Designing an antibody Fv against a Gluconacetobacter inhibitor of vertebrate lysozyme

This site posed a problem of mixed chemistry: arginines from helices and loops lay among acidic residues and exposed hydrophobic side chains. The target was the inhibitor of vertebrate lysozyme from Gluconacetobacter, and the binder was an antibody Fv with heavy (HC) and light (LC) chains. All structures and binding outcomes here came from computational prediction, not laboratory measurement.

Target: MMPFVPGSIRRLPACVLIAALACLTMARAHAAGQPQTADLLLEAPYRQAYVAMQRFPDWIRRGRATSAPSSQVTMDGQTYIVGHLCQPHDCGNNQLDIVFAPGGRAAWGLLHTRTDESHPFLQSWLGAPDEKMQALLLRAYAAGNPESR

Starting design: VH: DVQLQESGPSLVKPSQTLSLTCSVTGDSVTSDYWSWIRKFPGNRLEYMGFVSTSGKLLYNPSLKSRISITRDTSKNQYYLDLNSVTTEDTATYYCANFDLDYWGQGTLVTVSA VL: DIVLTQSPATLSVTPGNSVSLSCRASQSVRDMLHWYQQKSHESPRLLIKYASTRESGIPSRFSGSGSGTDFTLSINSVETEDFGMYFCQQDLIFPYTFGGGTKLEIK

A model of the two together, with the target as the first chain:
């Protein structure tokens, strides 16, 4: 965590840029009962946005994907949902990070795939995320993959 | 290999509850989403509902509150209960996984007085 | 509910000839459209998933195409074991729905 500038009102003392994502992440950790990412994909707006985001690997659509609890991030006054799925029994090599717009009206993804640990990851952007969304997806990946930092 | 097999009564009286069991082998009942589908006389298929790995339930609104799907992890089984049946519930009932690539053999249930 | 309309209801074909079966959705299901075969006294068998992806073990004479609302299952050089019912199914919008089926029978 970067040290905060003492007395800076323009920056949240704990939370502005990188520290703000960490504070938002901590706030999301306090939101009990957040649905599993895979369960969101059963709700009409989220399922439709997910499918519209581009073709997915078959392992994701079987409903047997390994799923993390979703979390929330506030950006520009709107709440986005961040999710993570990975291929059962092969999560180190096949992972998907997802961001849903408020109400599930859109979705963006970052797919990490590789054959095995001896190969570099292929990163695939899904749903044409802009730079801000790409940064959020990369942070979501890093949160689930601490050694990637 | 995943295998599914339906079991239960072949004849149920109107107003009773239709109760079916699906026995799952080759996978844990908590490792996939599990569905019930039925086929009416005349070849019309209906997706009745499913249970997710987390236990979330989705039921076809056409069945309203008459349907219940449950699991028993110790027996590796999941169940269909359909309340207040009528002759219109006469159908072949199938258990299947969520993706519908594994199906049971089907069991015909007749609702008749 | 999304209505899937299959046509024709019955298709008579001489073995060796090719056929196409139609499935039309009442609104877009994108590529979330799957094809099943059901022979007499058997359970449905998945043939094609996601409009065009052949399931493992399915002969190459089966193929699928389309997206959105208009989908086609094609069978090149129909064999005698191919006769039976064919259903399309969508799983984009719950309740998930099936088409009314096409019966493929010997001419």
């Amino acid at each position: 965590m970067m040290p905060f500038v003492p007395g800076s009102i323009r920056r949240l003392p704990a939370c502005v840029l990188i520290a703000a994502l960490a504070c938002l992440t901590m706030a999301r950790a306090h939101a009990a009962g957040q649905p599993q990412t895979a369960d969101l994909l059963l709700e009409a707006p989220y399922r439709q946005a997910y499918v519209a985001m581009q073709r997915f690997p078959d392992w994701i659509r079987r409903g047997r994907a390994t799923s993390a609890p979703s979390s929330q991030v506030t950006m520009d006054g709107q709440t986005y949902i961040v999710g993570h799925l990975c291929q059962p029994h092969d999560c180190g090599n096949n992972q998907l990070d997802i961001v849903f717009a408020p109400g599930g009206r859109a979705a963006w993804g970052l797919l990490h795939t590789r054959t095995d640990e001896s190969h570099p990851f292929l990163q695939s952007w899904l749903g044409a995320p802009d730079e801000k969304m790409q940064a959020l997806l990369l942070r979501a990946y890093a949160a689930g993959n601490p050694e990637s930092r | 290999d995943v295998q599914l097999q339906e079991s239960g009564p072949s004849l149920v009286k109107p107003s009773q509850t239709l109760s079916l069991t699906c026995s799952v082998t080759g996978d844990s009942v908590t490792s996939d989403y599990w569905s019930w589908i039925r086929k009416f006389p005349g070849n019309r298929l209906e997706y009745m509902g499913f249970v997710s790995t987390s236990g979330k339930l989705l039921y076809n609104p056409s069945l309203k509150s008459r349907i219940s799907i449950t699991r028993d992890t110790s027996k590796n089984q999941y169940y269909l209960d359909l309340n207040s049946v009528t002759t219109e519930d006469t159908a072949t009932y199938y258990c299947a996984n969520f993706d519908l690539d594994y199906w049971g053999q089907g069991t015909l249930v007749t609702v008749s007085a | 509910d999304i209505v899937l309309t299959q046509s024709p209801a019955t298709l008579s074909v001489t073995p060796g000839n090719s056929v196409s079966l139609s499935c039309r959705a009442s609104q877009s299901v994108r590529d979330m459209l799957h094809w099943y075969q059901q022979k007499s006294h058997e359970s449905p068998r998945l043939l094609i998933k996601y409009a065009s992806t052949r399931e493992s073990g399915i002969p190459s004479r089966f193929s699928g195409s389309g997206s959105g609302t208009d989908f086609t299952l094609s069978i090149n050089s129909v064999e005698t074991e191919d006769f039976g019912m064919y259903f399309c199914q969508q799983d984009l919008i719950f309740p998930y729905t099936f088409g009314g089926g096409t019966k493929l029978e010997i001419k």

Numbering runs sequentially along each chain, and residues without an HC or LC label belong to the target. Each step was compared with the parent, the best design so far.

Step 1. HC D99W + LC M32Q changed an aspartate lying against Arg62 and a methionine packed on Val51. With these swaps installed, the binder was predicted to be far inferior. No reliable pose emerged. Losing an acid beside arginine or a hydrophobic partner for valine could each have been costly.

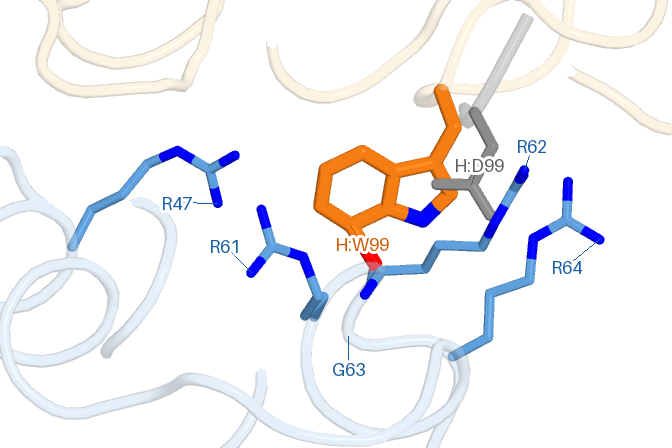
HC D99W near Arg61, Arg62 and Arg64, with the old side chain gray, the new one orange and target residues blue. In every panel, a dashed line is a polar contact in that particular model; the text counts only contacts that most of the models share.

Step 2. In HC Y33F + HC T53I + LC D91A, the tyrosine had rested on Leu42, the threonine had no steady contact, and the aspartate had held Arg47 by a salt bridge and a backbone hydrogen bond. The variant was predicted to lower affinity sharply. It could not be placed confidently. Removing the charge partner of Arg47 was a plausible cause, though untested alone.

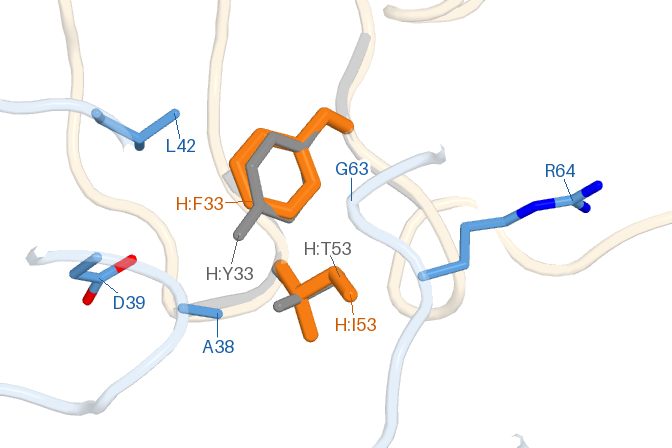
HC Y33F + HC T53I, laid onto the parent's pose near Asp39, Leu42 and Arg64.

Step 3. HC F98A + HC L100G + LC R30F replaced a phenylalanine on Leu42, a leucine without steady contact, and an arginine against Val51 and Ala52. In the model, this seemed to help binding greatly, and the variant became the parent. LC Phe30 kept the arginine's contacts, HC Ala98 met Arg64, and HC Gly100 grazed Arg62. HC Asp99 gained a backbone hydrogen bond to Arg62, although HC Asp32 lost its salt bridge to Arg64. Smaller side chains in HC's third loop may have made room for the arginines, and shedding a positive charge may also have helped.

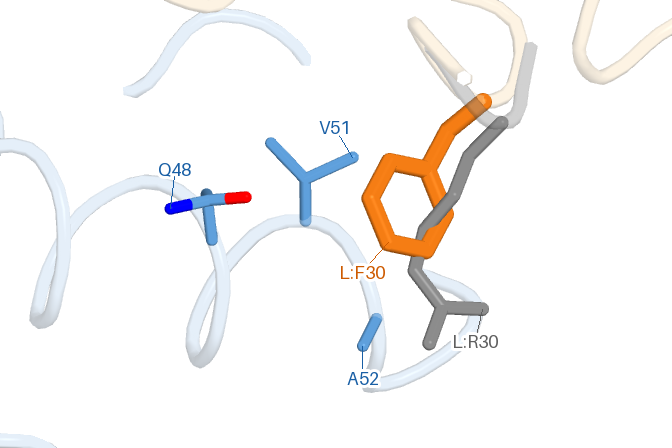
LC R30F beside Gln48, Val51 and Ala52.

Step 4. HC S54N + HC L58I + LC K49L altered a hydrogen bond donor to Asp39, a leucine on Leu42, and a framework lysine paired with Asp58. The predicted binder was inferior, so the parent stayed. Both new HC residues preserved their contacts, but LC Leu49 only brushed Arg62, making the lost salt bridge the likeliest explanation.

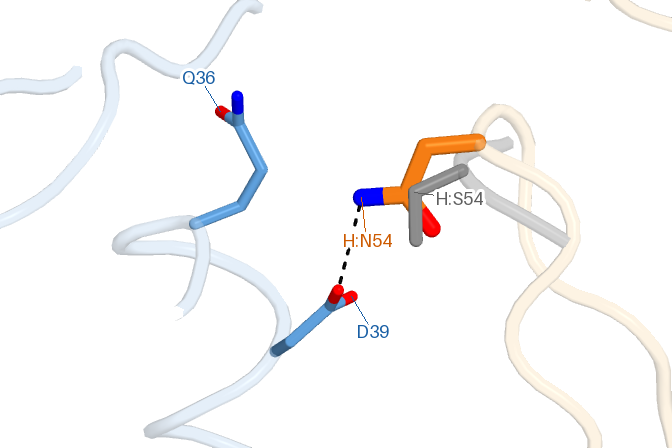
HC S54N beside Gln36 and Asp39.

Step 5. Before LC D31N + LC Y50R + LC T53D, the aspartate formed a salt bridge with Arg61, the tyrosine lay against Asp58, Arg61 and Arg62, and the threonine hydrogen-bonded to Arg61. The variant came out as strongly affinity-lowering in the prediction. LC Arg50 paired with Asp58, but LC Asp53 brought a like charge near that same acid, and LC Asn31 lost the salt bridge. Disturbed charge matching probably outweighed the gains, which included a salt bridge from HC Asp99 to Arg61.

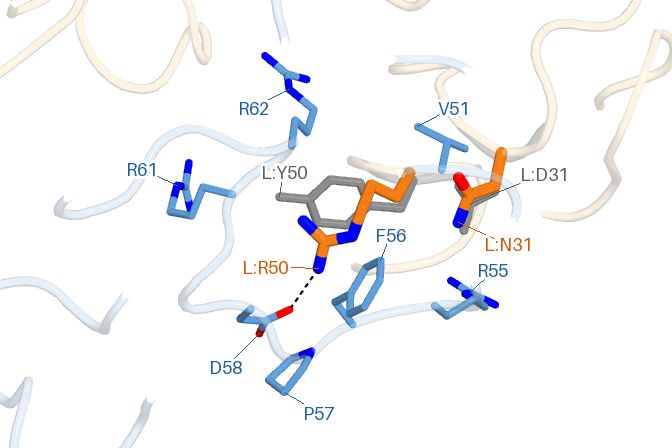
LC Y50R + LC D31N near Arg55, Asp58, Arg61 and Arg62.

Step 6. LC E55D + LC F94P changed two residues that had no steady target contact. The pair seemed to hurt modelled binding and was dropped. LC Asp55 remained out of contact and LC Pro94 barely reached Leu42, so the contacts did not explain the decline.

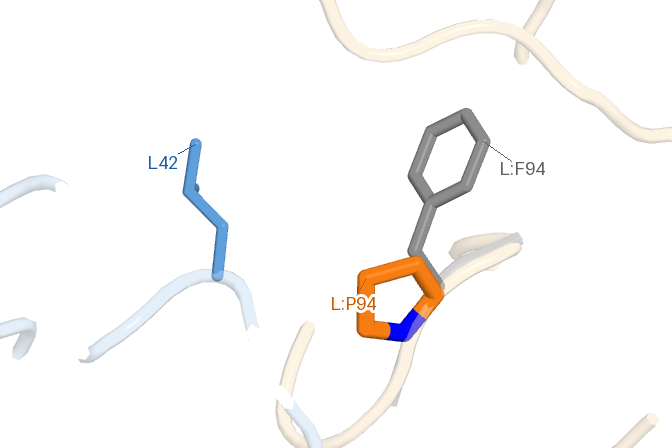
LC F94P near Leu42.

Step 7. LC F30S + LC E55D removed the ring packed on Val51 and Ala52 and again shortened the noncontacting glutamate. With both installed, the binder was predicted to be superior, and it became the parent. LC Ser30 only skimmed Val51, while LC Asp55 still made no steady contact. The ring appeared dispensable, but the contacts offered no reason for the gain.

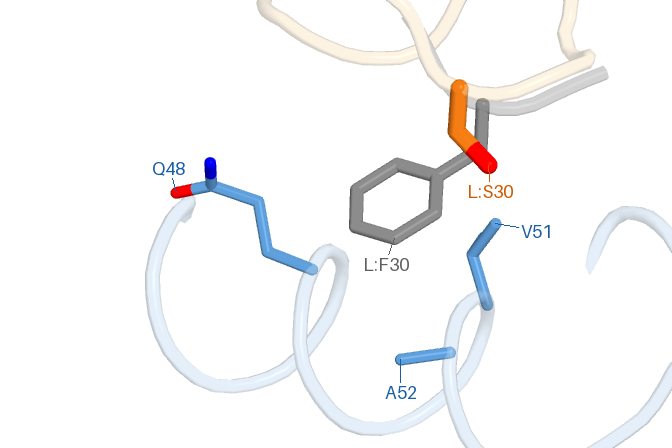
LC F30S beside Gln48, Val51 and Ala52.

Step 8. HC A98Y + HC G100L enlarged the alanine on Arg64 and the glycine that grazed Arg62. Computed affinity fell steeply, and the parent stayed. HC Tyr98 packed on Leu42 and Arg64 and hydrogen-bonded to Arg47, while HC Leu100 found no steady partner. Meanwhile LC Asp91 lost a salt bridge to Arg64, and LC Tyr50 a hydrogen bond to Asp58. Together with step 3, this suggested that bulk in this loop displaced more useful interactions than it added.

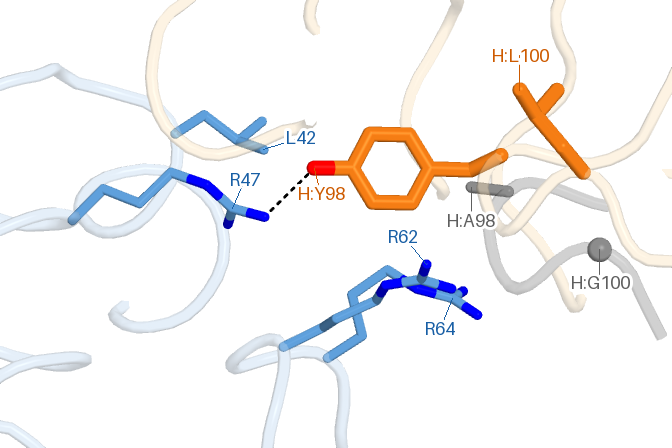
HC A98Y + HC G100L among Leu42, Arg47, Arg62 and Arg64.

Step 9. HC V29I + LC I93S changed a valine without steady contact and an isoleucine resting on Gln48. This appeared to hurt predicted binding and was not kept. Neither new residue touched the target steadily. Serine was probably too short to cover Gln48, although an indirect effect of HC Ile29 remained possible.

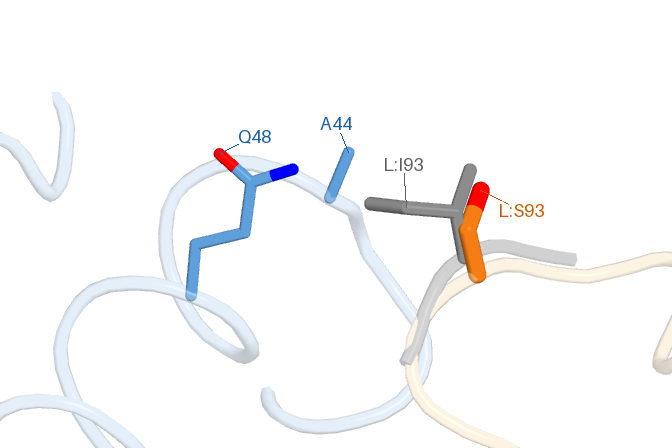
LC I93S near Ala44 and Gln48.

Step 10. HC Y33L + LC K49M replaced the tyrosine, by then packed on Arg64, and the lysine paired with Asp58. The resulting binder was predicted to be far inferior. HC Leu33 reached both Leu42 and Arg64, but LC Met49 could not form the salt bridge, and HC Asp99 lost its backbone hydrogen bond to Arg62. New salt bridges elsewhere did not compensate. As in step 4, leaving Asp58 without its lysine was a likely contributor.

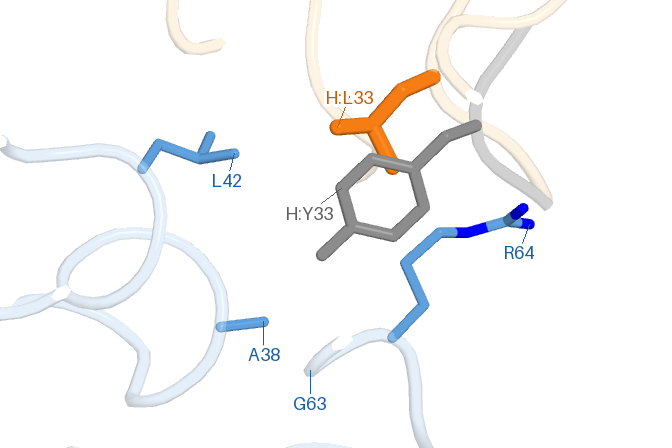
HC Y33L near Ala38, Leu42 and Arg64.

Step 11. LC F94P + LC Y96L replaced a phenylalanine without steady contact and a tyrosine that brushed Arg47 and Arg64. The variant was predicted to enhance affinity and became the parent. LC Pro94 lightly touched Leu42 and Arg47, and LC Leu96 grazed Arg64. Hydrogen bonds appeared from HC Asp27 to His89 and from LC Tyr50 to Arg62. Smaller residues may have let the Fv settle better, but proline had also featured in step 6, so any benefit from it probably depended on context.

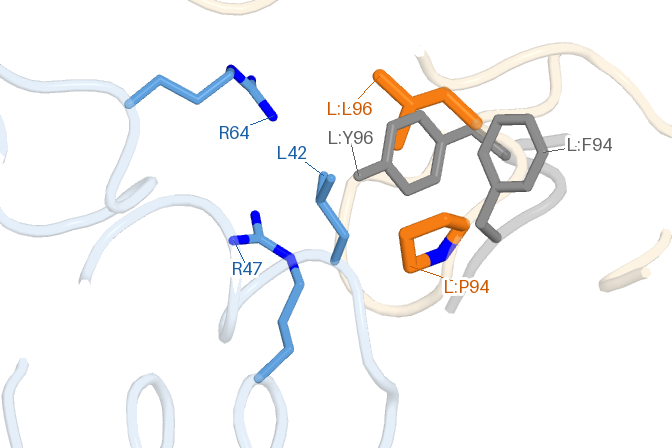
LC F94P + LC Y96L near Leu42, Arg47 and Arg64.

Step 12. HC S52H + LC P94I changed a serine hydrogen-bonded to Asp39 and the proline skimming Leu42 and Arg47. The swaps seemed to hurt modelled binding badly and were discarded. No dependable pose was found. Histidine may have been too large for the serine's place, or isoleucine may have reshaped the LC loop.

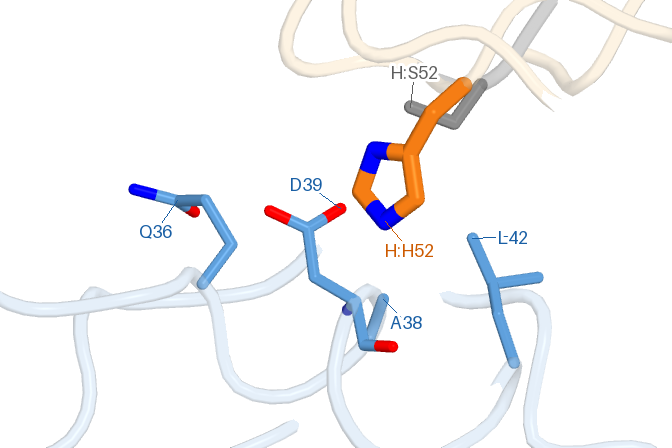
HC S52H near Gln36, Asp39 and Leu42.

Step 13. HC Y33W + LC P94F enlarged the ring on Arg64 and restored phenylalanine in place of the lightly touching proline. With these installed, the binder was expected to be far inferior. HC Trp33 packed on Ala38, Leu42 and Arg64, and LC Phe94 on Leu42 and Arg47. The added contact did not explain the loss, though two large rings around Leu42 may have crowded it.

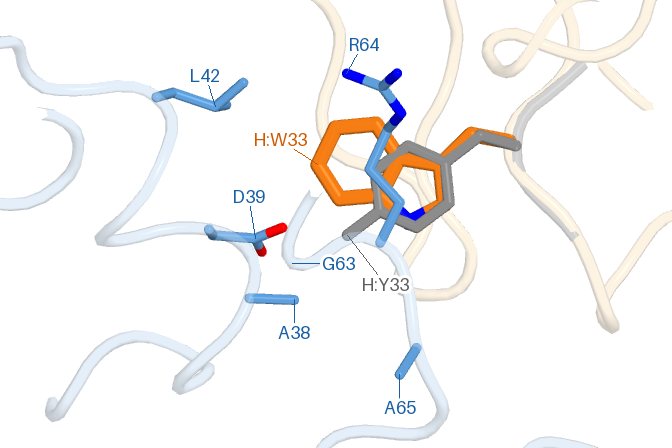
HC Y33W near Ala38, Leu42 and Arg64.

Step 14. HC K56W + LC M32D + LC L92Y altered a lysine against Asp39 and Leu42, the methionine on Val51 and Arg62, and a leucine that covered Gln48 and Val51 while its backbone bonded to Arg47. The variant was computed to be strongly affinity-lowering. Its pose was uncertain, but placing a charge against Val51 or forcing in larger rings could have spoiled the fit.

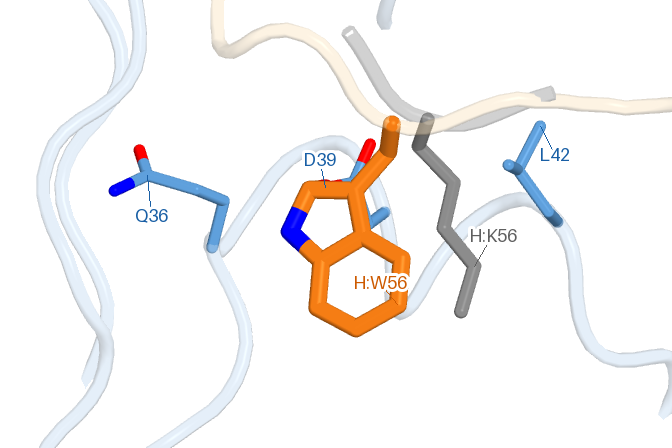
HC K56W near Gln36, Asp39 and Leu42.

Step 15. HC G100N + LC M32N + LC I93S changed the glycine, now without steady contact, the methionine on Val51 and Arg62, and the isoleucine on Gln48. Predicted binding suffered greatly, and the parent stayed. Again no convincing pose emerged. Every polar replacement of LC Met32 had come in a much poorer variant, hinting at a need for hydrophobic packing there, although none was tested alone.

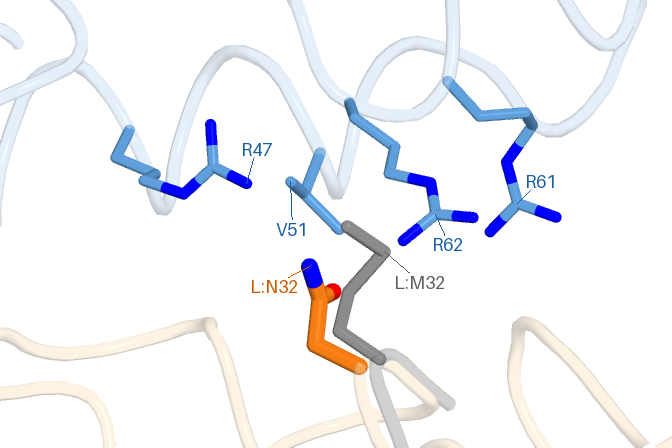
LC M32N, laid onto the parent's pose near Val51, Arg61 and Arg62.

The best design overall came from step 11 and carried HC F98A + HC L100G + LC R30S + LC E55D + LC F94P + LC Y96L. It was predicted to bind far better than the start, with a confidently modelled interface.

Final design: VH: DVQLQESGPSLVKPSQTLSLTCSVTGDSVTSDYWSWIRKFPGNRLEYMGFVSTSGKLLYNPSLKSRISITRDTSKNQYYLDLNSVTTEDTATYYCANADGDYWGQGTLVTVSA VL: DIVLTQSPATLSVTPGNSVSLSCRASQSVSDMLHWYQQKSHESPRLLIKYASTRDSGIPSRFSGSGSGTDFTLSINSVETEDFGMYFCQQDLIPPLTFGGGTKLEIK

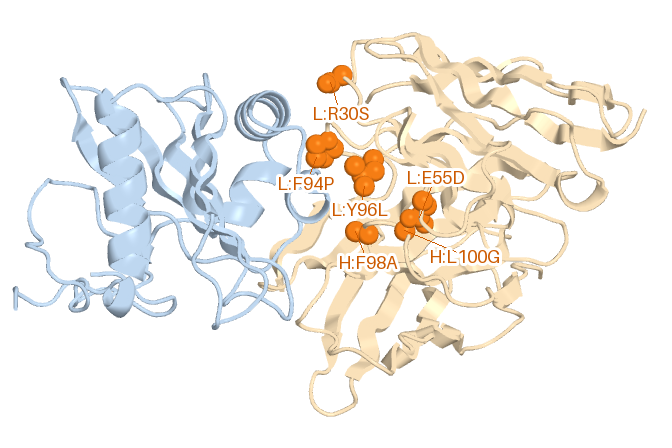
The final complex, with the target pale blue, the binder pale orange and side chains that differ from the start as orange spheres.

Although swaps were never tested singly, the predictions favored a consistent chemistry. Acids met the arginines: LC Asp91 paired with Arg47, Arg62 and Arg64, HC Asp99 with Arg62 and Arg64, and LC Asp31 with Arg55 and Arg61. LC Lys49 and LC Tyr50 served Asp58, while the small hydroxyl side chains of HC Ser52 and HC Ser54 bonded to Asp39. Nonpolar packing came from LC Met32 and LC Leu92 on Val51, LC Ile93 on Gln48, HC Phe50 and HC Leu58 on Leu42, and HC Tyr33 on Arg64. The predictions also favored small residues at HC positions 98 and 100. They argued against removing charge partners, putting an acid near Asp58, placing short polar residues at LC positions 32 and 93, and adding bulky rings around Leu42 and Arg64, even when those rings made more contact.